# Reshaping a minibinder against heat shock protein 15

The target was bacterial heat shock protein 15, and the starting design was a helical minibinder of 88 residues.

Target sequence: MSNSEKIRLDKWLWAARFYKTRNIAKEAIDGGKVHLNGQRCKPGKEPRVGDVIKLRAGWDERVVEVKALSDKRQKADLAQQLYEETAESIQAREEAAENRKALRGAMPRPDHRPDKKQRRELLKHKSDY

Starting design: GIPALQAEIQELLEIIEFLISIAERLPGLSEADREWVALQREFREEIKEMAEQGETEEQYRTLLIMARVRLKNLIRFFIQKAEEAAQQ

In silico complex, binder last:
């Protein structure tokens, strides 16, 4: 038979691998780190395909569109099919990571090749999926 | 600022309304397609209502993203329907 017709937001976030456990997802929602269509919500809110979710996980803020509903936490490539990150969100995360790395690395000028250490850090952030 | 964001959201809502109106009148849509189109109309009305109640720049930036998501998905819908028609 089919899965539940409705999926709680906390379970969906866990299934999509934004948080390691459902309890962590619940805490993030209750703590105001997750907004559904621009509004705070409860962990039991039931998202729809097409909803826009803004969430904070670690140092990153992401804005994603719900593309599918699932109550199963599968491996990363399947979990990524549950959502599509907006182009604005991807750009903002990449710019924020570059700014943090440039400041931390003490780069004297932005128009030159980063040194070996700085380059390794840039590549690490680009592959954090 | 806020007035520019409001204007851009209103322009997007008008384009979205036009596309939804066309999609609602397409013949031969499956029941799943019709339900999907109805959901797009629900999203449009929600964005419109939230824009009327908005207070902060951050709220309007979120509404702009939501409107852009609607437009993107509607464009994809029409491309898919055109491709299906070409494969008759």
């Amino acid at each position: 038979m089919s899965n539940s017709e409705k999926i709680r937001l906390d379970k969906w976030l866990w299934a999509a691998r934004f948080y390691k456990t459902r309890n962590i997802a619940k805490e993030a929602i209750d703590g105001g780190k997750v907004h559904l269509n621009g509004q705070r919500c409860k962990p039991g809110k039931e998202p729809r395909v097409g909803d826009v979710i803004k969430l904070r996980a670690g140092w990153d803020e992401r804005v994603v569109e719900v593309k599918a509903l699932s109550d199963k936490r599968q491996k990363a490539d399947l979990a990524q099919q549950l959502y599509e990150e907006t182009a604005e969100s991807i750009q903002a995360r990449e710019e924020a990571a570059e700014n943090r790395k440039a400041l931390r690395g003490a780069m004297p000028r932005p128009d030159h090749r980063p040194d070996k250490k700085q380059r390794r850090e840039l590549l690490k952030h680009k592959s954090d999926y | 600022g806020i007035p520019a964001l409001q204007a851009e959201i209103q322009e997007l809502l008008e384009i979205i309304e036009f596309l939804i109106s066309i999609a609602e009148r397409l013949p031969g849509l499956s029941e799943a397609d019709r339900e999907w189109v109805a959901l797009q109309r629900e999203f449009r009305e929600e964005i419109k209502e939230m824009a009327e109640q908005g207070e902060t720049e951050e709220q309007y930036r979120t509404l702009l993203i939501m409107a852009r998501v609607r437009l993107k998905n509607l464009i994809r819908f029409f491309i898919q329907k055109a491709e299906e028609a070409a494969q008759q």

However plausible they seem, the structures and binding effects described here were computed, never measured.

The binder lay across the target's strands and loops. From its second helix, E42 and E46 formed salt bridges with target R48, while F43 rested against target R48, G50 and D51. From its third helix, M66 and V69 covered target V52, and R70, K72 and N73 converged on target E65. Binder E58, R68 and R76 paired with target K54, E88 and E84, respectively.

Each step was compared with the parent sequence, meaning the best design up to that point.

## 1. F43Y and E46Y

Binder F43 lay against target R48, G50 and D51, and binder E46 paired with that same arginine. The double tyrosine variant was dropped, as it was predicted to bind far worse. It had no reliable docked position. The added hydroxyl or the lost charge could have been responsible, but this step could not separate them.

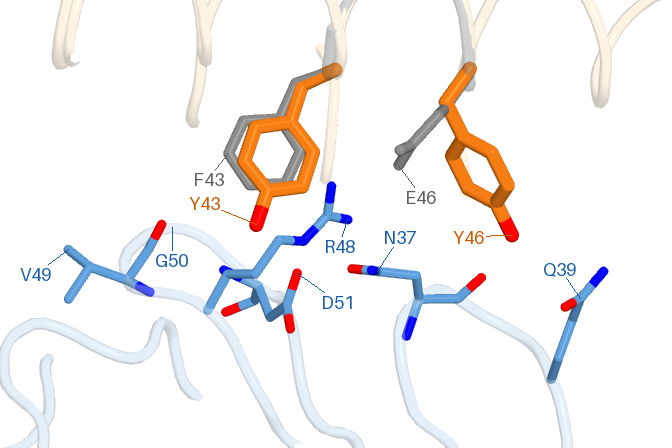
F43Y and E46Y overlaid on the parent's pose near target R48, G50 and D51, with old side chains gray, new ones orange and target residues blue. Only one of the repeated predictions is pictured each time, with dashes for its possible hydrogen bonds; only those that persist from model to model count as bonds in the text.

## 2. E46L

This swap changed only the glutamate facing target R48. For E46L, predicted binding worsened sharply, and the parent sequence stayed. No convincing complex emerged. Leucine cannot pair with a positive side chain, so the missing salt bridge was the likely cause.

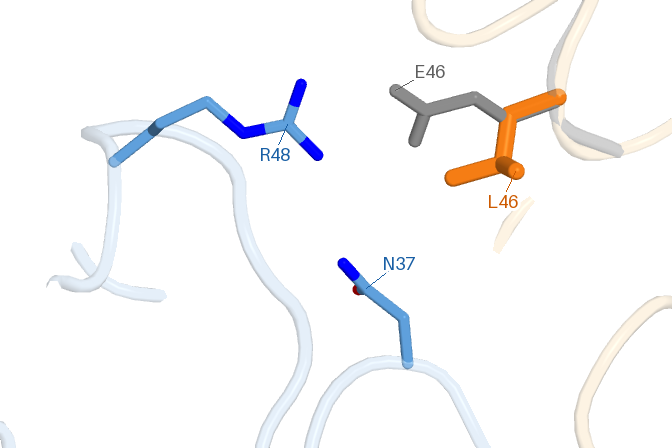
E46L overlaid on the parent's pose, beside target N37 and R48.

## 3. T62F and K72R

Consider T62F with K72R. Binder T62 only grazed target G38, while K72 bridged to target E65 and E84. Predicted affinity rose, and this variant became the parent sequence.

F62 spread over target N37, G38, V52 and K54. R72 kept the salt bridges and also leaned against target E84, and binder I65 settled onto target T86. Fuller surface coverage probably helped, though neither swap could be credited alone.

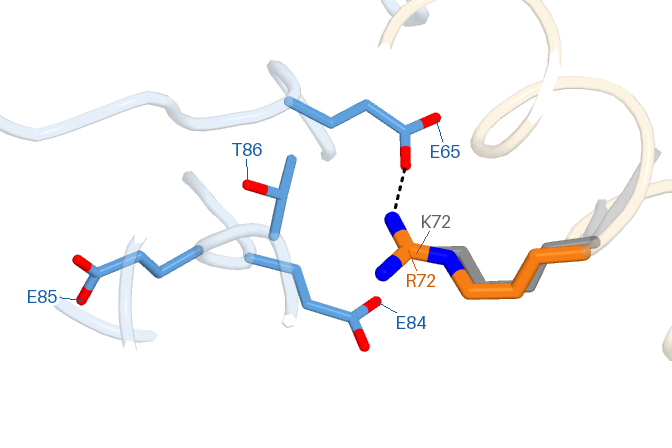
K72R with target E65, E84, E85 and T86.

## 4. N73D

Binder N73 made a hydrogen bond to target E65. With N73D, the binder was expected to hold the target far less tightly, and the swap was set aside. Its placement became uncertain. Aspartate might have been repelled by target E65, but target K67 was also nearby, so charge offered no simple explanation.

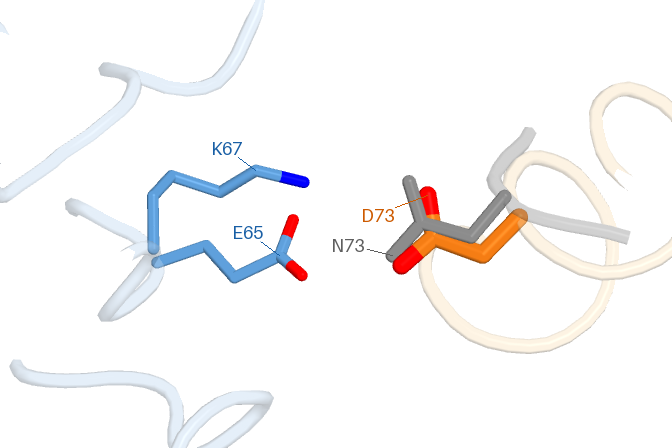
N73D with target E65 and K67.

## 5. F62L

Binder F62 covered target N37, G38, V52 and K54. The F62L variant brought no predicted gain or loss, so the parent sequence kept phenylalanine. Leucine touched only target G38. The ring's wider reach was apparently dispensable here, a reminder that more contact need not mean stronger predicted binding.

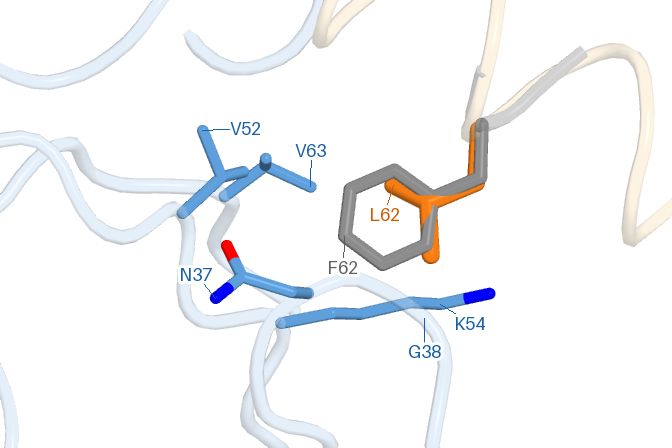
F62L with target N37, G38, V52, K54 and V63.

## 6. F43D

Here aspartate replaced the binder's ring against target R48, G50 and D51. Computed binding worsened greatly with F43D, which was discarded. The binder found no dependable way to sit. Although aspartate might attract target R48, it lacks the ring's broad face and could also repel target D51.

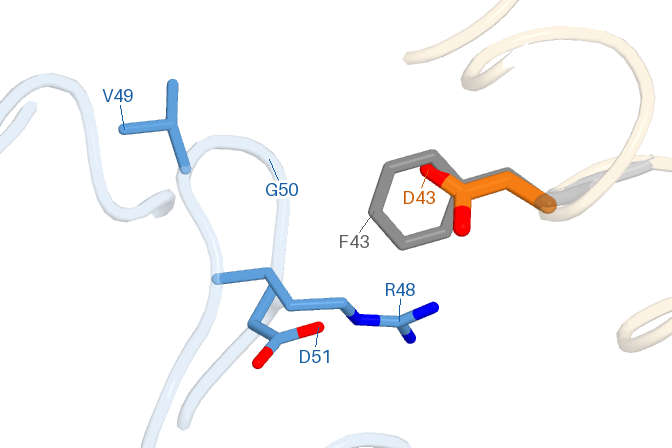
F43D overlaid on the parent's pose, near target R48, G50 and D51.

## 7. E46D

Take E46D, which shortened the binder's acidic partner for target R48 by one carbon. Modelled affinity fell relative to the parent sequence, which was retained. D46 scarcely reached the arginine, and binder R72 stopped leaning on target E84. The salt bridge seemed to need glutamate's length as well as its charge.

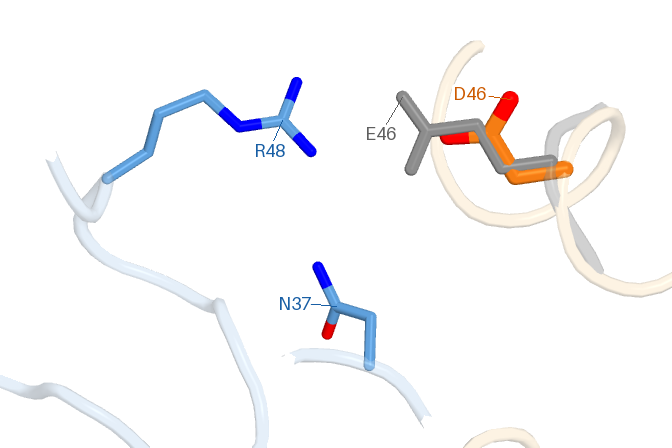
E46D with target N37 and R48.

## 8. R70L

Binder R70 lay against target G50, hydrogen-bonded to its backbone and formed a salt bridge with target E65. With R70L, the binder was predicted to grip far more weakly, and arginine stayed. No trustworthy arrangement was found. Leucine can supply neither polar interaction, which probably left these parts of the target without an anchor.

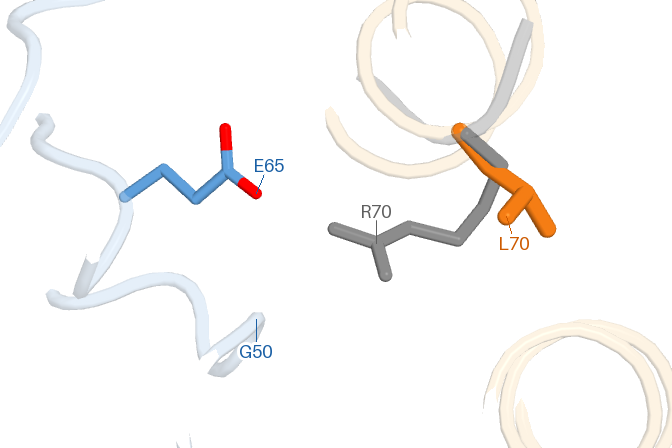
R70L overlaid on the parent's pose, with target G50 and E65.

## 9. E46M and I65L

Binder E46 paired with target R48, and binder I65 rested on target T86. The variant carrying E46M and I65L was dropped, with far worse predicted binding. It lacked a well-defined complex. Losing the charge at position 46 fitted the earlier results, but the leucine's share remained unknown.

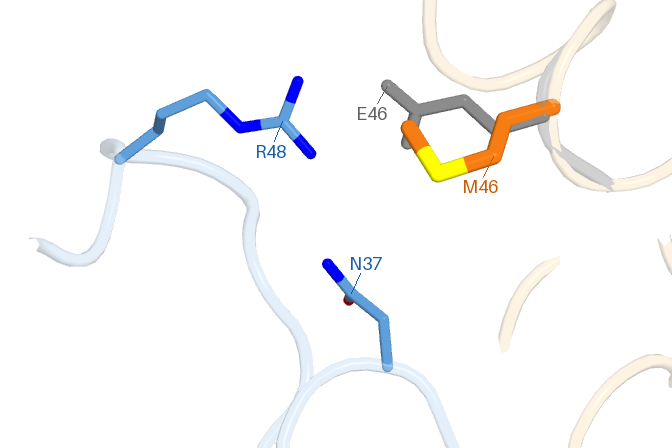
E46M overlaid on the parent's pose, beside target N37 and R48.

## 10. M50Q

On the binder's second helix, M50 just brushed target N37. For M50Q, predicted binding improved, and the swap entered the parent sequence.

Q50 formed a hydrogen bond to the backbone of target N37, and binder F62 extended its contact to target V63. Glutamine has roughly methionine's reach but ends in an amide, which likely suited the exposed backbone of this loop.

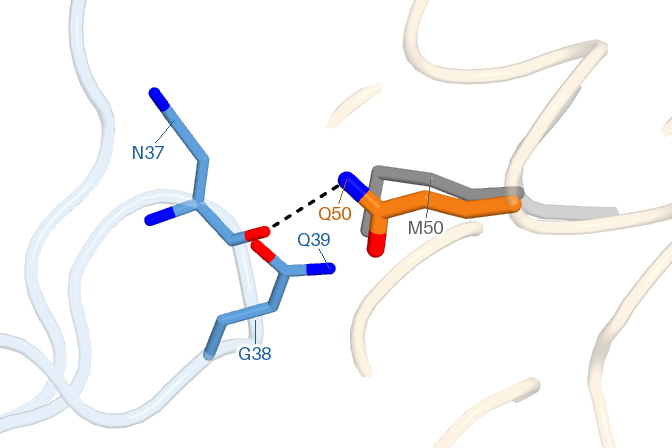
M50Q with target N37, G38 and Q39.

## 11. R76K

Consider R76K. Binder R76 paired with target E84 while sitting near the like-charged target K67. The swap lowered computed affinity and was not kept.

K76 still paired with target E84 and avoided target K67, but binder R72 lost its own bridge to that glutamate. Arginine at position 76 may have helped organize the surrounding charges, so even a conservative swap could disturb a neighbor.

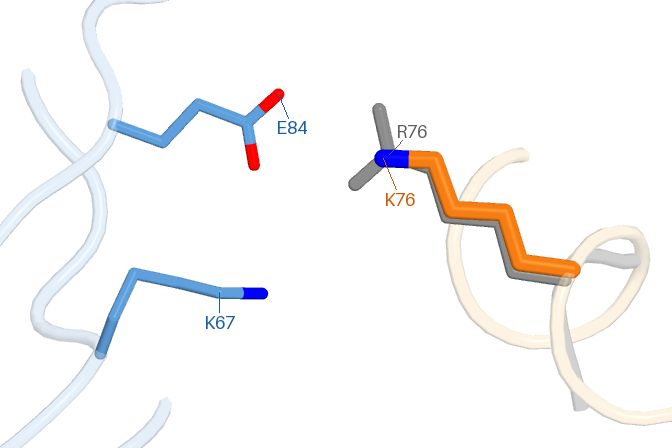
R76K with target K67 and E84.

## 12. F62I and R72N

Binder F62 covered target N37, G38, V52, K54 and V63, while R72 bridged to target E65 and E84. With F62I and R72N, the binder was expected to attach less firmly, so the parent sequence stood.

I62 touched only target G38 and V63, and N72 had no lasting contact, although binder I65 reached target E88. Since leucine had been tolerated at position 62, the lost salt bridges were the likelier cause, but isoleucine could also have contributed.

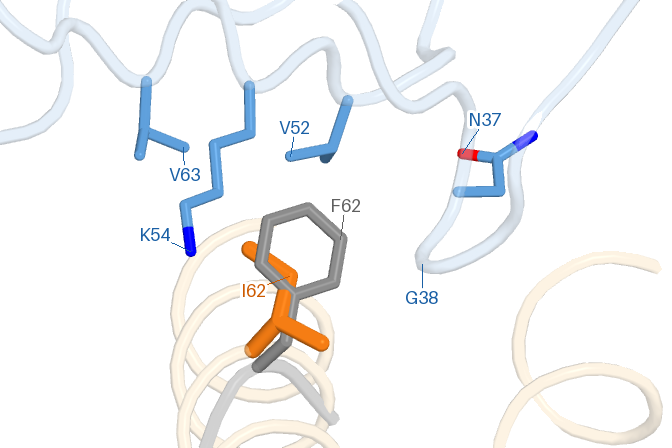
F62I with target N37, G38, V52, K54 and V63.

## 13. N73D

Binder N73 still hydrogen-bonded to target E65 when this swap recurred, now in a parent sequence carrying Q50. The N73D variant was a keeper, predicted to bind better.

D73 formed a salt bridge with target K67, which may have outweighed its closeness to the negative target E65. Only M50Q distinguished this variant from that of step 4, and the contacts did not explain the reversal. It could have reflected dependence on the surrounding sequence or variability in the predictions.

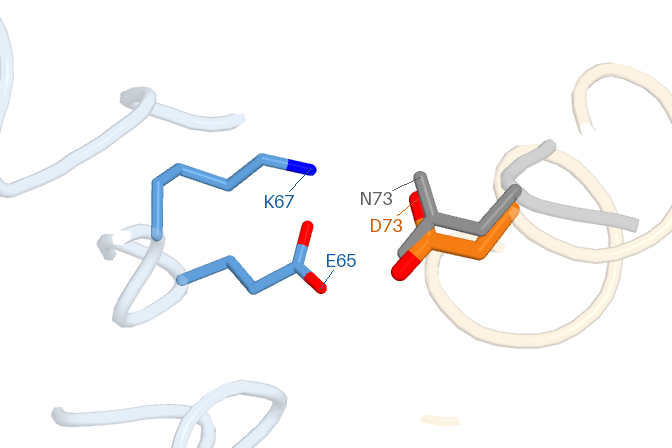
N73D beside target E65 and K67.

## 14. E11I

Binder E11, on the first helix, had no persistent contact with the target. With E11I, modelled binding improved, and the variant became the parent sequence. I11 made no regular contact either, so the interface offered no explanation. An effect on the binder's own fold was possible but unproven.

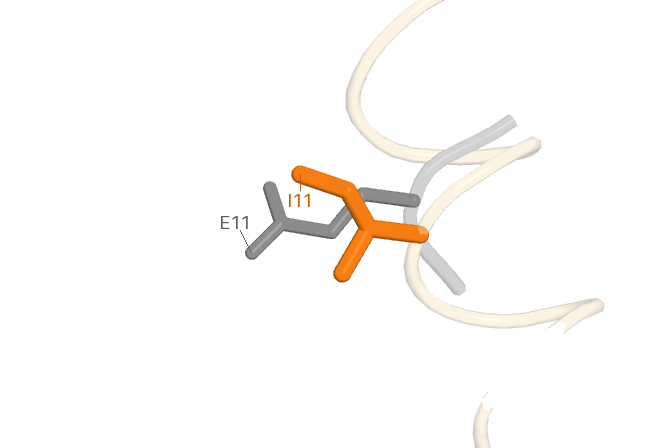
E11I, with no target residue close enough to be drawn.

## 15. F43E

Take F43E, which put glutamate where the binder's ring met target R48, G50 and D51. Predicted affinity dropped steeply, and the swap was rejected. The docking was unreliable, as it had been with aspartate. A longer acid apparently could not substitute for the ring either.

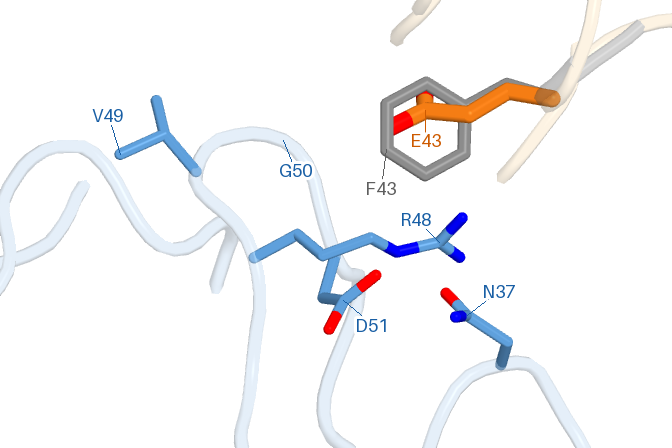
F43E overlaid on the parent's pose, near target R48, G50 and D51.

## 16. F43S

This swap offered the same patch of target R48, G50 and D51 a small, neutral side chain in place of binder F43. With F43S, the binder was expected to bind less tightly, and phenylalanine stayed.

S43 made no sustained contact, and binder E46 lost its salt bridge to target R48. The ring may therefore have both covered the patch and steadied the arginine for pairing.

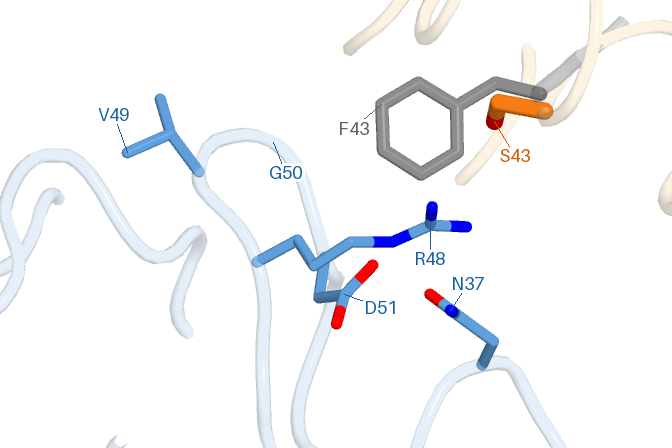
F43S with target R48, V49, G50 and D51.

## 17. I65T and R68T

Binder I65 now rested on target T86 and E88, and binder R68 formed a salt bridge with the latter. The double threonine variant was dropped, with much poorer predicted binding. It had no credible bound arrangement. Nonpolar surface and a positive charge were removed together, and either loss could have loosened this edge.

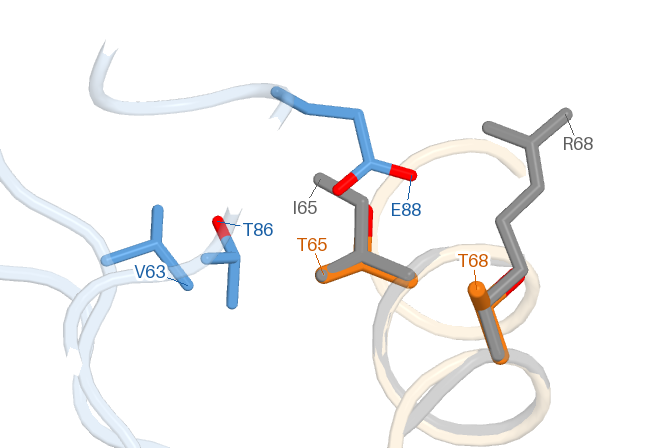
I65T and R68T overlaid on the parent's pose, with target V63, T86 and E88.

## 18. F43V

Valine, small and nonpolar, replaced binder F43 against target R48, G50 and D51. For F43V, computed binding worsened drastically, and the parent sequence was unchanged. The binder could not be placed reliably. Nonpolar character alone seemed insufficient, pointing to the ring's size and flat shape, although the contacts did not explain why serine fared less badly.

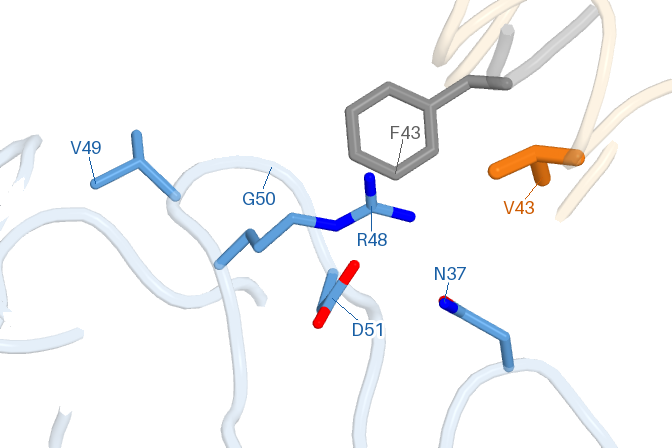
F43V with target R48, V49, G50 and D51.

## 19. E58K

Consider E58K, which reversed the charge of the binder residue paired with target K54. Predicted affinity fell far below that of the parent sequence, and glutamate was kept. No convincing complex was modelled. The swap probably turned an attraction into repulsion between lysines.

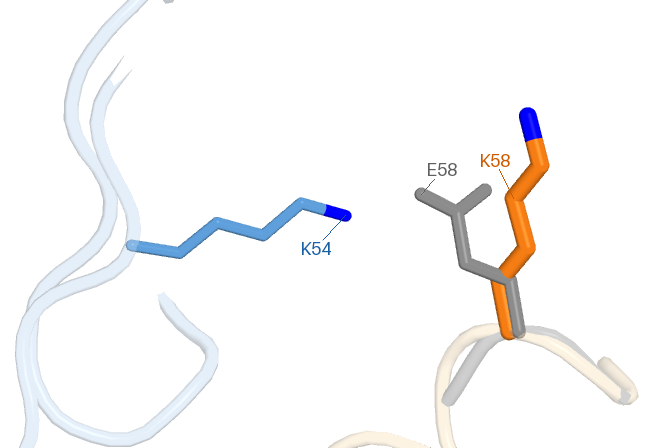
E58K overlaid on the parent's pose, beside target K54.

## What this target wants from a binder

The best design came from step 14 and carried E11I, M50Q, T62F, K72R and N73D. It was predicted to bind far better than the starting design, with a confidently modelled interface.

Final design: GIPALQAEIQILLEIIEFLISIAERLPGLSEADREWVALQREFREEIKEQAEQGETEEQYRFLLIMARVRLRDLIRFFIQKAEEAAQQ

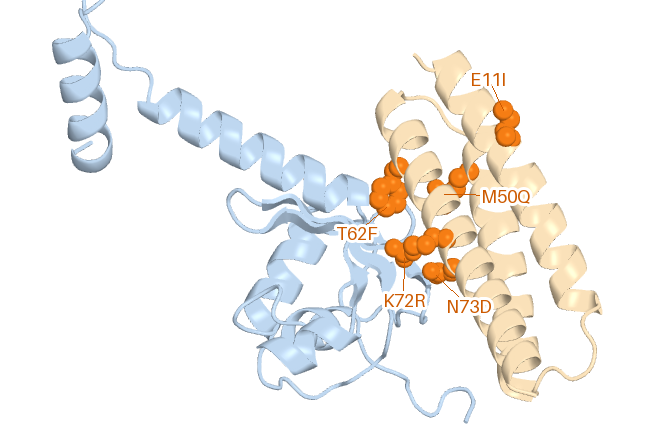
The final complex, with the target pale blue, the binder pale orange and side chains that differ from the start as orange spheres.

The predictions favored phenylalanine at binder position 43 and glutamate at 46, working together around target R48. They also favored glutamate at 58 for target K54, glutamine at 50 for the backbone of target N37, and arginines at 70, 72 and 76 for the acidic patch of target E65 and E84. Position 62 accepted phenylalanine or leucine.

Other preferences were less certain. Binder I65 and R68, facing target T86 and E88, were supported only as a pair. Binder D73, facing target K67, helped in only one background, and the gain from I11 was unexplained. Binder E42, M66 and V69 kept their contacts but were never varied.

The predictions argued against small or acidic residues at binder position 43, shorter or uncharged ones at 46, leucine at 70, and lysine at 58 or 76. Overall, they favored a nonpolar core on the interface, surrounded by complementary charges with enough reach to meet their partners.